Researcher: The target is the bacterial thiamine biosynthesis protein ThiS: MIIYLNGEEHQIEAGTSLTTLVSGLVADPRGVAIERNRIIVMKSQWDQTILADGDQLEFVQFVGGG

The starting antibody Fv is: VH: DVKLQESGGGSVKLGGSLKLSCVVSGFSFRLSVLSWVRQTPEKRLELVAVIAPIFGEIYYPDNVKGRFTISRDNAENTLYLQMSSLKSEDTALYYCARFDPTFPEDTYWGQGTSVTVSS VL: DIQLTQSPASLAVSLGQRATISCRASQSVIFDGKNLLHWYQHKPGQPPKLLIKYASTLVSGVPARFSGSGSGTDFTLNIHPVEEEDTATYYCQHHSSIYSTFGGGTKLEIK

Structure prediction before any mutation:
């Protein structure tokens, strides 16, 4: 299925969680925040956040993000 | 059409230096996890260096750390491996590769460039 | 770091028989409910080719005579029936975070 990372098309397996996506693209996820469809997804929710076709993701850094 | 083309291999003396290049087309270069992987004469595959997208994180295994430097030029869609202090165990066929941990079928390899380190 | 140990290092199999290749991981390769363990075929003069993803899922276009099994730390690649074109070196691969780890490889020869 297709998602968008920082505005660019990216293909992933169906059923991919946000935890799995971040783990594959970022070595150290500390200090990284994720916006999914313009809403910040808390790290405690990443395991339970299953990505859907067409999801718009932004990788951002926040002070205190964690 | 995906294409990865390595160049810059050759013969070099012990302690010498060599810079490998990999020109890429057909996928998003700037959002890819890009690696150098070598095949030894004993037919082992070994990761040599990897550079992550987004934040540019880099990993080297201990046996090349301090001697090899991976870099990327997003404007030229080119991945580099600067090798120095070369040893006989660095003799191998060097591949440029894209691994996608989230979609393994989007794994692409070049044809490889040969490096021979001789005394 | 996870070490992958393949066995045997080489094997010779008669045409039409079964080849069985083992891969053992030093610790579980399960991440987010999936076995992050893949199988590659490498023929001289060609780049490695992905055969099996996530331990047991056959990649599109790969012949059904290839199959994978196992979970956690112990994995098996089976080729049945073995054909002449299967002469190659086979590798298991684990992907942890941004880096790849490969098994030591298994040479398959047709006798």
């Amino acid at each position: 299925m297709i998602i968008y990372l920082n505005g660019e098309e990216h293909q992933i397996e169906a059923g991919t969680s946000l935890t799995t996506l971040v783990s594959g693209l970022v070595a150290d996820p500390r200090g990284v925040a994720i916006e999914r469809n313009r809403i910040i997804v808390m790290k405690s929710q990443w395991d339970q956040t299953i990505l859907a076709d067409g999801d718009q993701l932004e990788f951002v850094q926040f002070v205190g993000g964690g | 059409d995906v294409k990865l083309q390595e160049s810059g291999g050759g013969s070099v003396k012990l302690g010498g230096s060599l810079k490998l290049s990999c020109v890429v087309s057909g996928f998003s270069f700037r959002l890819s996890v890009l690696s150098w992987v070598r095949q030894t004469p004993e037919k082992r595959l070994e990761l040599v260096a990897v550079i992550a997208p987004i934040f540019g994180e880099i990993y080297y295994p201990d046996n090349v750390k301090g001697r090899f430097t991976i870099s990327r030029d997003n404007a030229e869609n080119t991945l580099y491996l600067q090798m120095s202090s070369l040893k006989s165990e660095d003799t191998a066929l060097y591949y440029c590769a894209r691994f996608d941990p989230t979609f393994p079928e989007d794994t692409y390899w070049g044809q490889g460039t040969s490096v021979t380190v001789s005394s | 770091d996870i070490q992958l140990t393949q066995s045997p290092a080489s094997l010779a199999v008669s045409l039409g028989q079964r080849a069985t290749i083992s891969c053992r991981a030093s610790q579980s390769v399960i991440f987010d409910g999936k076995n992050l363990l893949h199988w590659y075929q490498h023929k001289p003069g060609q780049p490695p080719k992905l055969l099996i993803k996530y331990a047991s899922t056959l990649v599109s276009g790969v012949p059904a005579r290839f199959s994978g099994s196992g979970s956690g730390t112990d994995f098996t690649l089976n080729i049945h029936p073995v054909e002449e074109e299967d002469t190659a070196t086979y590798y298991c691969q684990h992907h942890s975070s941004i880096y790849s780890t490969f098994g030591g490889g298994t040479k398959l020869e047709i006798k």

Modeller: All structures and binding outcomes here are computed predictions rather than measurements.

Researcher: Numbering each chain sequentially, the first round changes heavy-chain Asp100 to Thr and Asp106 to Asn. Both graze the target's Gln11, and Asp100 also its His10. What happens?

Modeller: Predicted binding is essentially unchanged, so the starting design remains the parent. Asn106 hydrogen-bonds to Gln11, but contacts with the target's Glu8, Glu13 and Leu25 fade elsewhere, perhaps offsetting that gain.

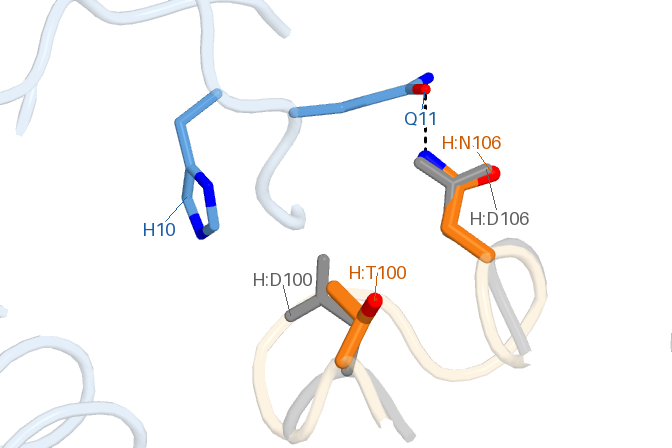
Heavy-chain Asp100 to Thr and Asp106 to Asn near His10 and Gln11, with old side chains gray, new ones orange and target residues blue. These views use one predicted model apiece and draw its polar contacts as dashes; the discussion ignores those that don't recur across predictions.

Researcher: Next come heavy-chain Phe103 to Asp and light-chain Ser97 to Ala. Phe103, in CDR-H3, lies along target residues Gln11, Ile12 and Glu13; Ser97 skirts the Ser23 to Ala27 stretch.

Modeller: This version is far less likely to bind, by the model. Asp103 puts a negative charge beside Glu13, and heavy-chain Thr102 loses its backbone hydrogen bond to that residue. Repulsion and lost packing are plausible causes, though Ala97 may contribute.

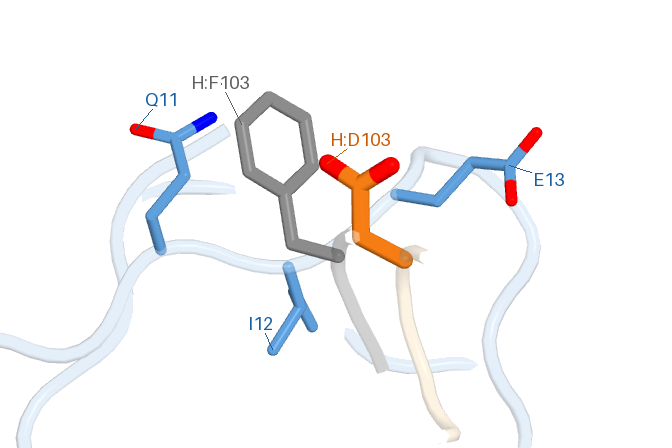
Heavy-chain Phe103 to Asp beside the target's Gln11, Ile12 and Glu13.

Researcher: What about heavy-chain Asp100 to Gln with light-chain Ile98 to Tyr? Asp100 is only loosely engaged, while Ile98 rests against the target's Leu25, Val26 and Ala27.

Modeller: Predicted binding is weaker. Gln100 hydrogen-bonds to the target's His10 and Gln11 backbone, but Tyr98 keeps only Ala27. The lost hydrophobic packing may outweigh the new polar contacts.

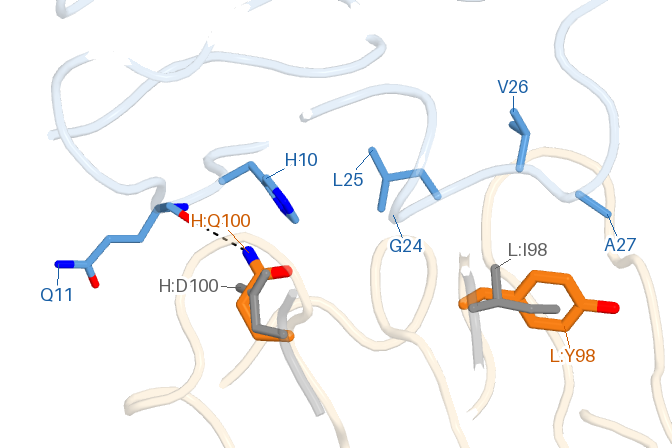
Light-chain Ile98 to Tyr and heavy-chain Asp100 to Gln, with target residues His10, Gln11 and Gly24 to Ala27.

Researcher: Take heavy-chain Phe55 to Gly and light-chain Phe31 to Val. Phe55, in CDR-H2, covers the target's Val26, Val32 and Gln61; Phe31 meets its helix at Thr19 and Ser23.

Modeller: Predicted binding is much weaker. Gly55 only brushes Gln61, and Val31 has no lasting contact. Stripping nonpolar surface from both sites probably explains it.

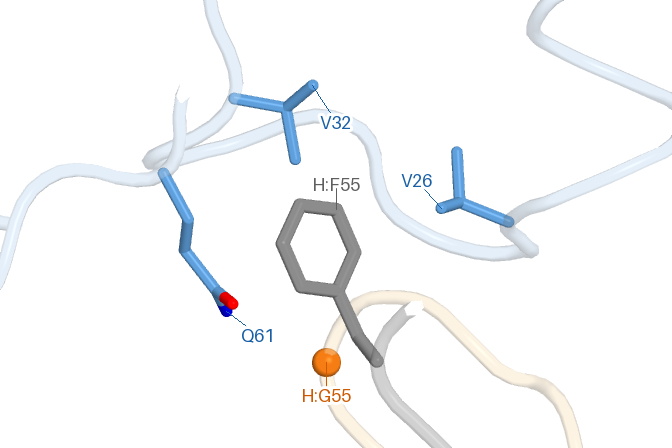
Heavy-chain Phe55 to Gly near the target's Val26, Val32 and Gln61.

Researcher: In the light chain, Asp32 goes to Trp and Ile98 to Ala. Asp32 hydrogen-bonds to the target's Ser17 and Thr20, and Ile98 covers its Leu25 to Ala27.

Modeller: By the model, the antibody becomes much less likely to bind. Trp32 leans on the target's Thr19, Thr20 and Ser23 without those hydrogen bonds, and Ala98 hardly reaches the surface. Either could hurt, as a carboxylate suits hydroxyl partners and alanine buries little.

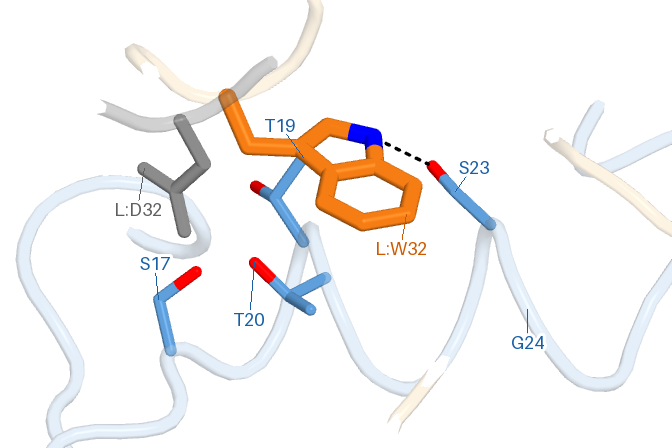
Light-chain Asp32 to Trp by the target's Ser17, Thr19, Thr20, Ser23 and Gly24.

Researcher: How about heavy-chain Pro53 to Tyr with light-chain Lys53 to Pro? Pro53 grazes the target's Leu25, and the framework residue Lys53 forms a salt bridge with its Glu13.

Modeller: Predicted binding is far weaker, and no reliable binding arrangement emerges. Without contacts to inspect, I can only suggest that proline removes the charge pairing and strains the framework, or that tyrosine crowds CDR-H2.

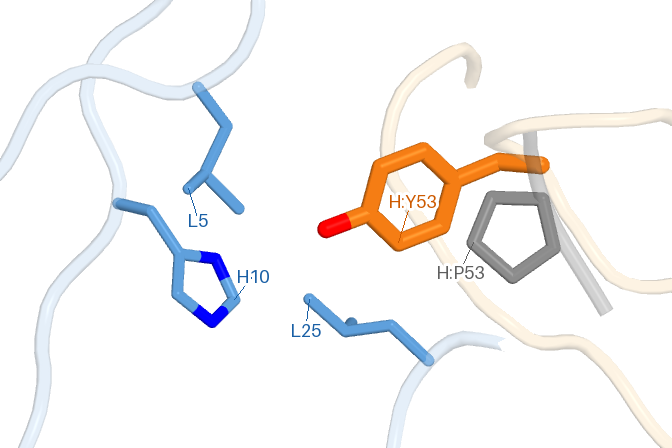
Heavy-chain Pro53 to Tyr, with the target's Leu5, His10 and Leu25.

Researcher: Now heavy-chain Val33 to Leu and Thr102 to Asn. Val33 touches the target's Leu25. Thr102 contacts its Ile12 and Leu21, hydrogen-bonds to His10, and pairs backbones with Glu13.

Modeller: Predicted binding is stronger, and this becomes the parent. Asn102 keeps the Glu13 pairing and Leu21 packing, leaves His10 and Ile12, and hydrogen-bonds to the Leu21 backbone. Leu33 merely skims the target's Gly24. The amide may anchor the loop well, but neither mutation can be credited alone.

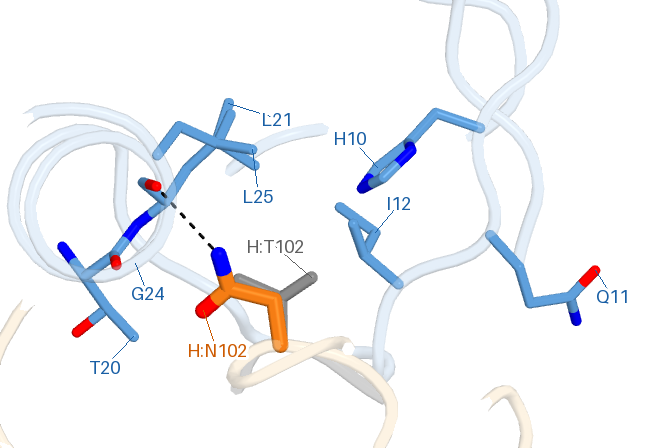
Heavy-chain Thr102 to Asn among target residues including His10, Ile12 and Leu21.

Researcher: From that parent, heavy-chain Arg30 goes to Lys and Asn102 back to Thr. Arg30 has a salt bridge with the target's Glu8, and Asn102 holds its Glu13 and Leu21.

Modeller: The design is about as likely to bind, by the model, so the parent stays. Lys30 preserves the salt bridge, while Thr102 regains His10 and keeps the Glu13 pairing. Either small polar residue seems workable at 102, so Leu33 may have contributed to the earlier gain.

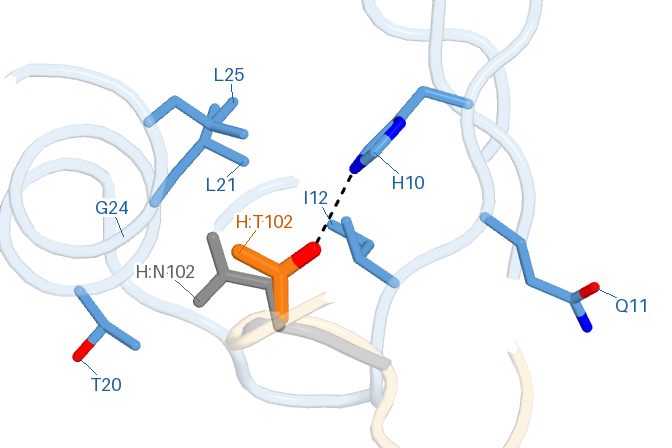
Heavy-chain Asn102 to Thr among target residues including His10, Ile12 and Leu21.

Researcher: What of heavy-chain Pro53 to Ala and light-chain Tyr54 to Phe? In this parent, they sit against the target's Leu25 and Glu13, respectively.

Modeller: Predicted binding weakens. Both replacements keep those partners, so the contacts don't explain the result.

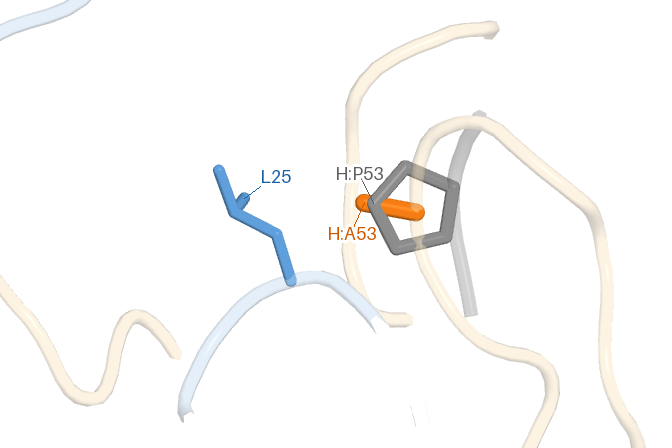
Heavy-chain Pro53 to Ala beside the target's Leu25.

Researcher: Consider heavy-chain Ser28 to Arg and Phe103 to Pro. Ser28 hydrogen-bonds to the target's Glu8, and Phe103 spans its Gln11 to Glu13.

Modeller: The model makes this pair less likely to bind. Arg28 scarcely meets Glu8 despite the opposite charge, and Pro103 loses Gln11. Heavy-chain Asn102 shifts toward the target's Thr16, giving up its bonds to Glu13 and Leu21, which suggests that proline reshapes the loop.

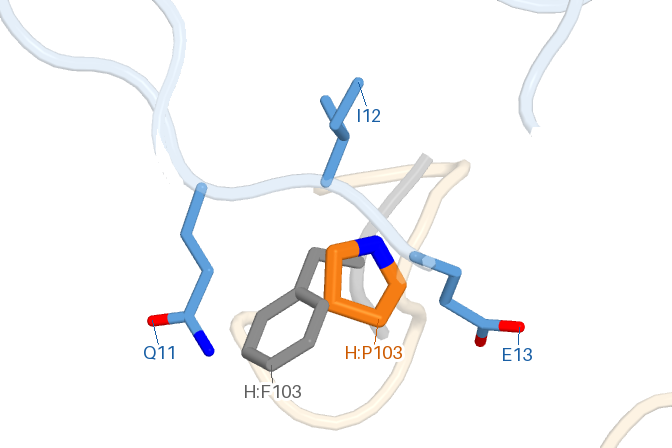
Heavy-chain Phe103 to Pro beside the target's Gln11, Ile12 and Glu13.

Researcher: And heavy-chain Leu33 to Tyr with Glu57 to Tyr? Leu33 skims the target's Gly24. Glu57 lies against its Val26 and Ala27 and hydrogen-bonds to the backbone of Ala27 and Asp28.

Modeller: Predicted binding becomes much weaker. Tyr33 bonds to the target's backbone at Gly24 and Leu25, but Tyr57 retains only packing with Ala27, and CDR-H2 loses contacts with the target's Val32 and Phe59. A carboxylate probably suits those backbone NH groups better, and the added bulk may displace neighbours.

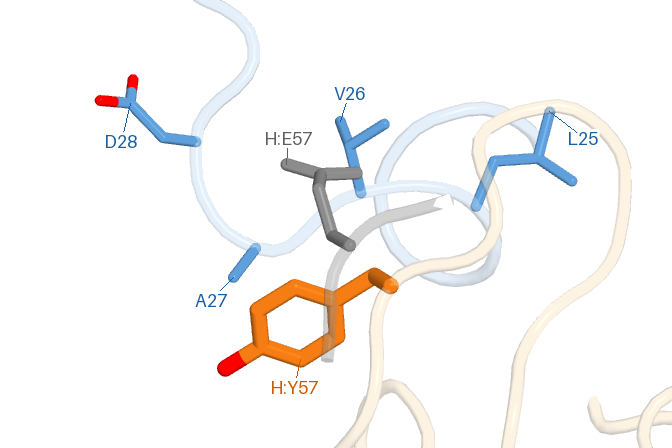
Heavy-chain Glu57 to Tyr along the target's Leu25, Val26, Ala27 and Asp28.

Researcher: Suppose heavy-chain Phe103 and light-chain Phe31 each go to Trp. Phe103 covers the target's Gln11 to Glu13, and Phe31 now meets its Thr20 and Ser23.

Modeller: The result is weaker predicted binding. Trp103 hydrogen-bonds to Glu13 and reaches the target's Thr16 but leaves Gln11, while Trp31 keeps only Ser23. Heavy-chain Asn102 loses its bonds to Glu13 and Leu21, so the larger rings may push the loop out of register.

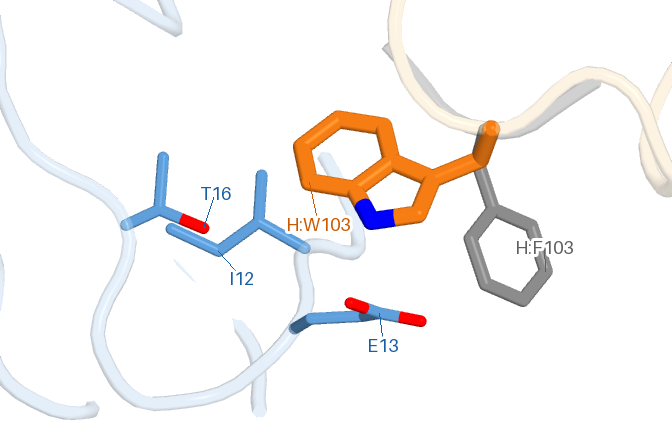
Heavy-chain Phe103 to Trp near the target's Ile12, Glu13 and Thr16, with the old binder laid onto the new pose.

Researcher: Then there is heavy-chain Asn102 to Thr with Phe103 to Asn. Together the old residues grip the target's Gln11 to Glu13 and Leu21.

Modeller: That is less likely to bind, by the model. Asn103 touches only Glu13, and Thr102 sits against the target's Thr16, Thr20 and Leu21 without the backbone pairing. Since Thr102 was tolerated earlier, losing the phenyl ring is the likelier cause.

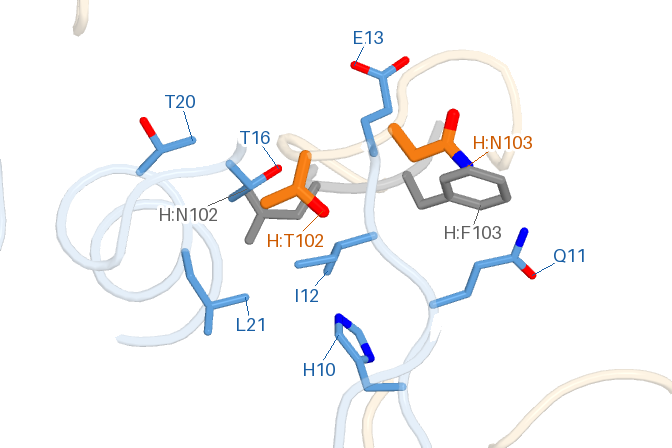
Heavy-chain Asn102 to Thr and Phe103 to Asn among target residues including Gln11, Glu13, Thr16 and Leu21.

Researcher: What follows from heavy-chain Ser28 to Gly and Phe55 to Ser? Ser28 bonds to the target's Glu8, and Phe55 here contacts its Val26, Val32, Phe59, Val60 and Gln61.

Modeller: Predicted binding is far weaker. Gly28 loses the hydrogen bond, and Ser55 just grazes Gln61. As with glycine at 55, a small side chain probably leaves this largely hydrophobic patch uncovered.

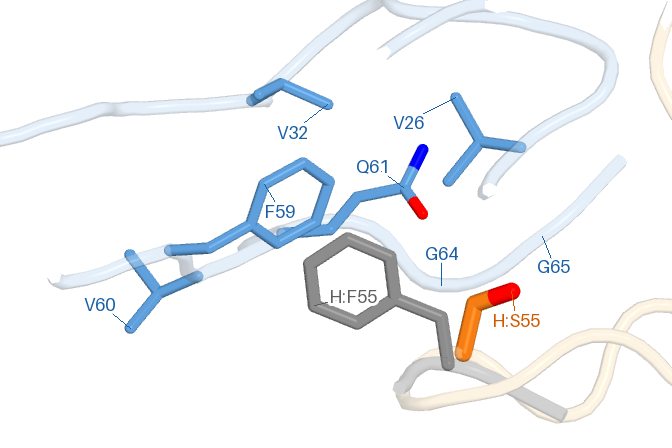
Heavy-chain Phe55 to Ser facing target residues including Val26, Val32, Phe59 and Gln61.

Researcher: Next are heavy-chain Arg30 to Ser and light-chain Ser97 to Asn. Arg30 pairs with the target's Glu8, while Ser97 lightly touches its Ser23, Gly24, Val26 and Ala27.

Modeller: Predicted binding holds about level, and the parent stays. The salt bridge goes, while Asn97 hydrogen-bonds to the backbone of Ser23 and Val26 and contacts Ala27. These effects may cancel, or both may be minor.

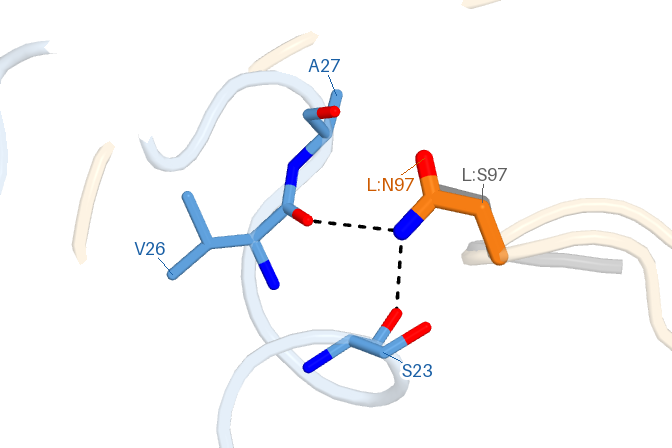
Light-chain Ser97 to Asn near the target's Ser23, Val26 and Ala27.

Researcher: How do heavy-chain Pro53 to Ile and Pro101 to Val fare? The prolines rest on the target's Leu25 and Gly24, respectively.

Modeller: The model finds binding about equally likely, leaving the parent in place. Val101 still covers Gly24. Ile53 makes no consistent contact, while light-chain Ser97 gains bonds to the target's backbone. Neither proline appears indispensable.

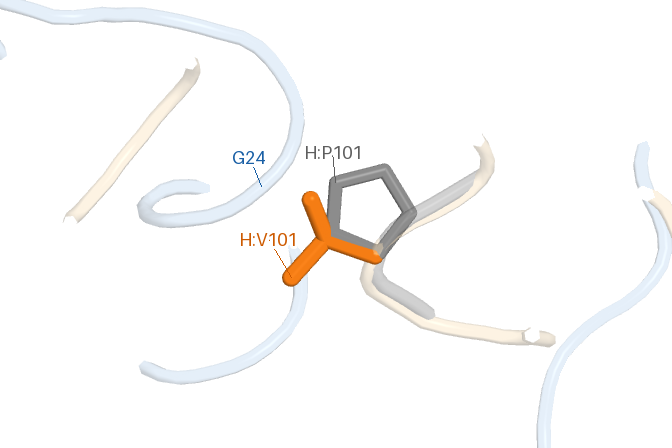
Heavy-chain Pro101 to Val against the target's Gly24.

Researcher: Take heavy-chain Ile54 to Thr and Asp100 to Arg. Ile54 nestles against the target's Leu25 and Phe59, and Asp100 brushes its His10 and Gln11.

Modeller: This design is much less likely to bind, by the model, which cannot place it on the target with confidence. A polar threonine may suit that hydrophobic spot poorly, or the long, positive arginine may disturb CDR-H3.

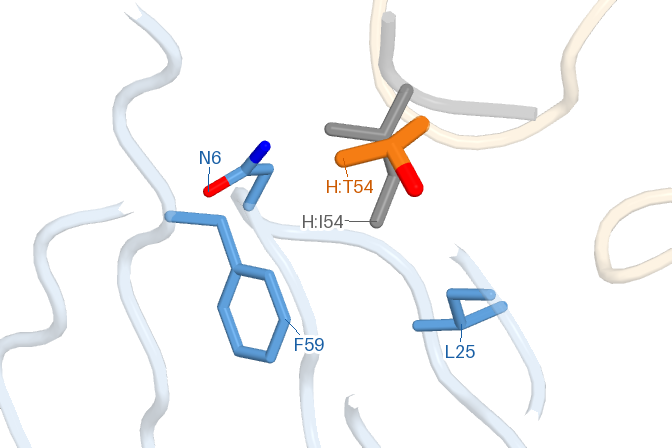
Heavy-chain Ile54 to Thr near the target's Asn6, Leu25 and Phe59.

Researcher: What about heavy-chain Leu31 to Asn and Phe55 to Ile? Leu31 lies against the target's Leu5 and Glu8, and Phe55 covers its Val26, Val32 and Phe59 to Gln61.

Modeller: Predicted binding is stronger, making this the new parent. Asn31 hydrogen-bonds to Glu8 and the Leu5 backbone. Ile55 keeps Val26 and Gln61, and heavy-chain Ile54 also reaches Val26. An amide plausibly suits the polar strand edge, while isoleucine may supply enough nonpolar bulk, but their contributions cannot be separated.

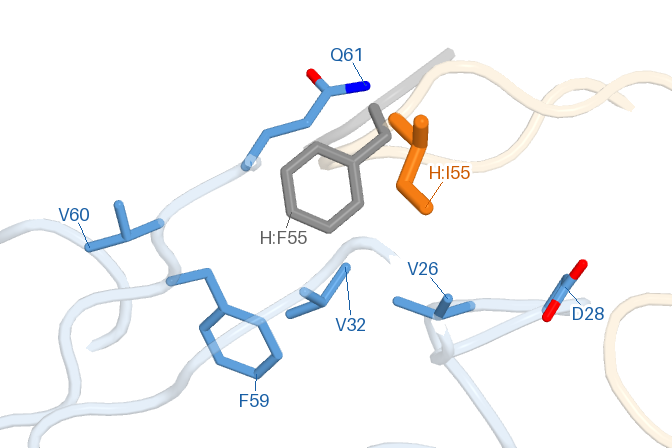
Heavy-chain Phe55 to Ile among target residues including Val26, Val32, Phe59 and Gln61.

Researcher: Which design is best overall?

Modeller: That last one, carrying heavy-chain Leu31 to Asn, Val33 to Leu, Phe55 to Ile and Thr102 to Asn. Its predicted binding is stronger than the starting design's, with moderate confidence in the interface: VH: DVKLQESGGGSVKLGGSLKLSCVVSGFSFRNSLLSWVRQTPEKRLELVAVIAPIIGEIYYPDNVKGRFTISRDNAENTLYLQMSSLKSEDTALYYCARFDPNFPEDTYWGQGTSVTVSS VL: DIQLTQSPASLAVSLGQRATISCRASQSVIFDGKNLLHWYQHKPGQPPKLLIKYASTLVSGVPARFSGSGSGTDFTLNIHPVEEEDTATYYCQHHSSIYSTFGGGTKLEIK

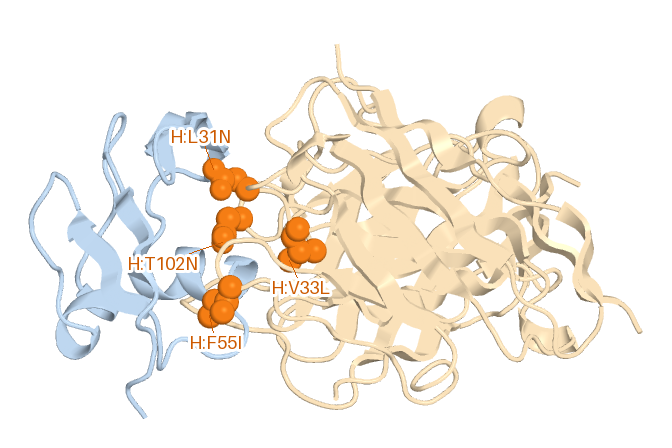
The final complex, with the target pale blue, the binder pale orange and side chains that differ from the start as orange spheres.

Researcher: So what does ThiS want from a binder?

Modeller: With the caveat that mutations came in pairs, the predictions favor substantial hydrophobic side chains at heavy-chain 54 and 55 and light-chain 98, around the target's Val26, Ala27 and Phe59. They favor heavy-chain Phe103 along the target's Gln11 to Glu13, with Asn or Thr at 102 pairing backbones with Glu13.

The preferred polar partners are heavy-chain Ser28 and Asn31 for the target's Glu8, heavy-chain Glu57 for its Ala27 and Asp28 backbone, light-chain Asp32 for its Ser17 and Thr20, and light-chain Lys53 for its Glu13.

The predictions argue against tiny residues at heavy-chain 55, another negative charge beside the target's Glu13, and large aromatic rings in place of hydrogen-bonding carboxylates.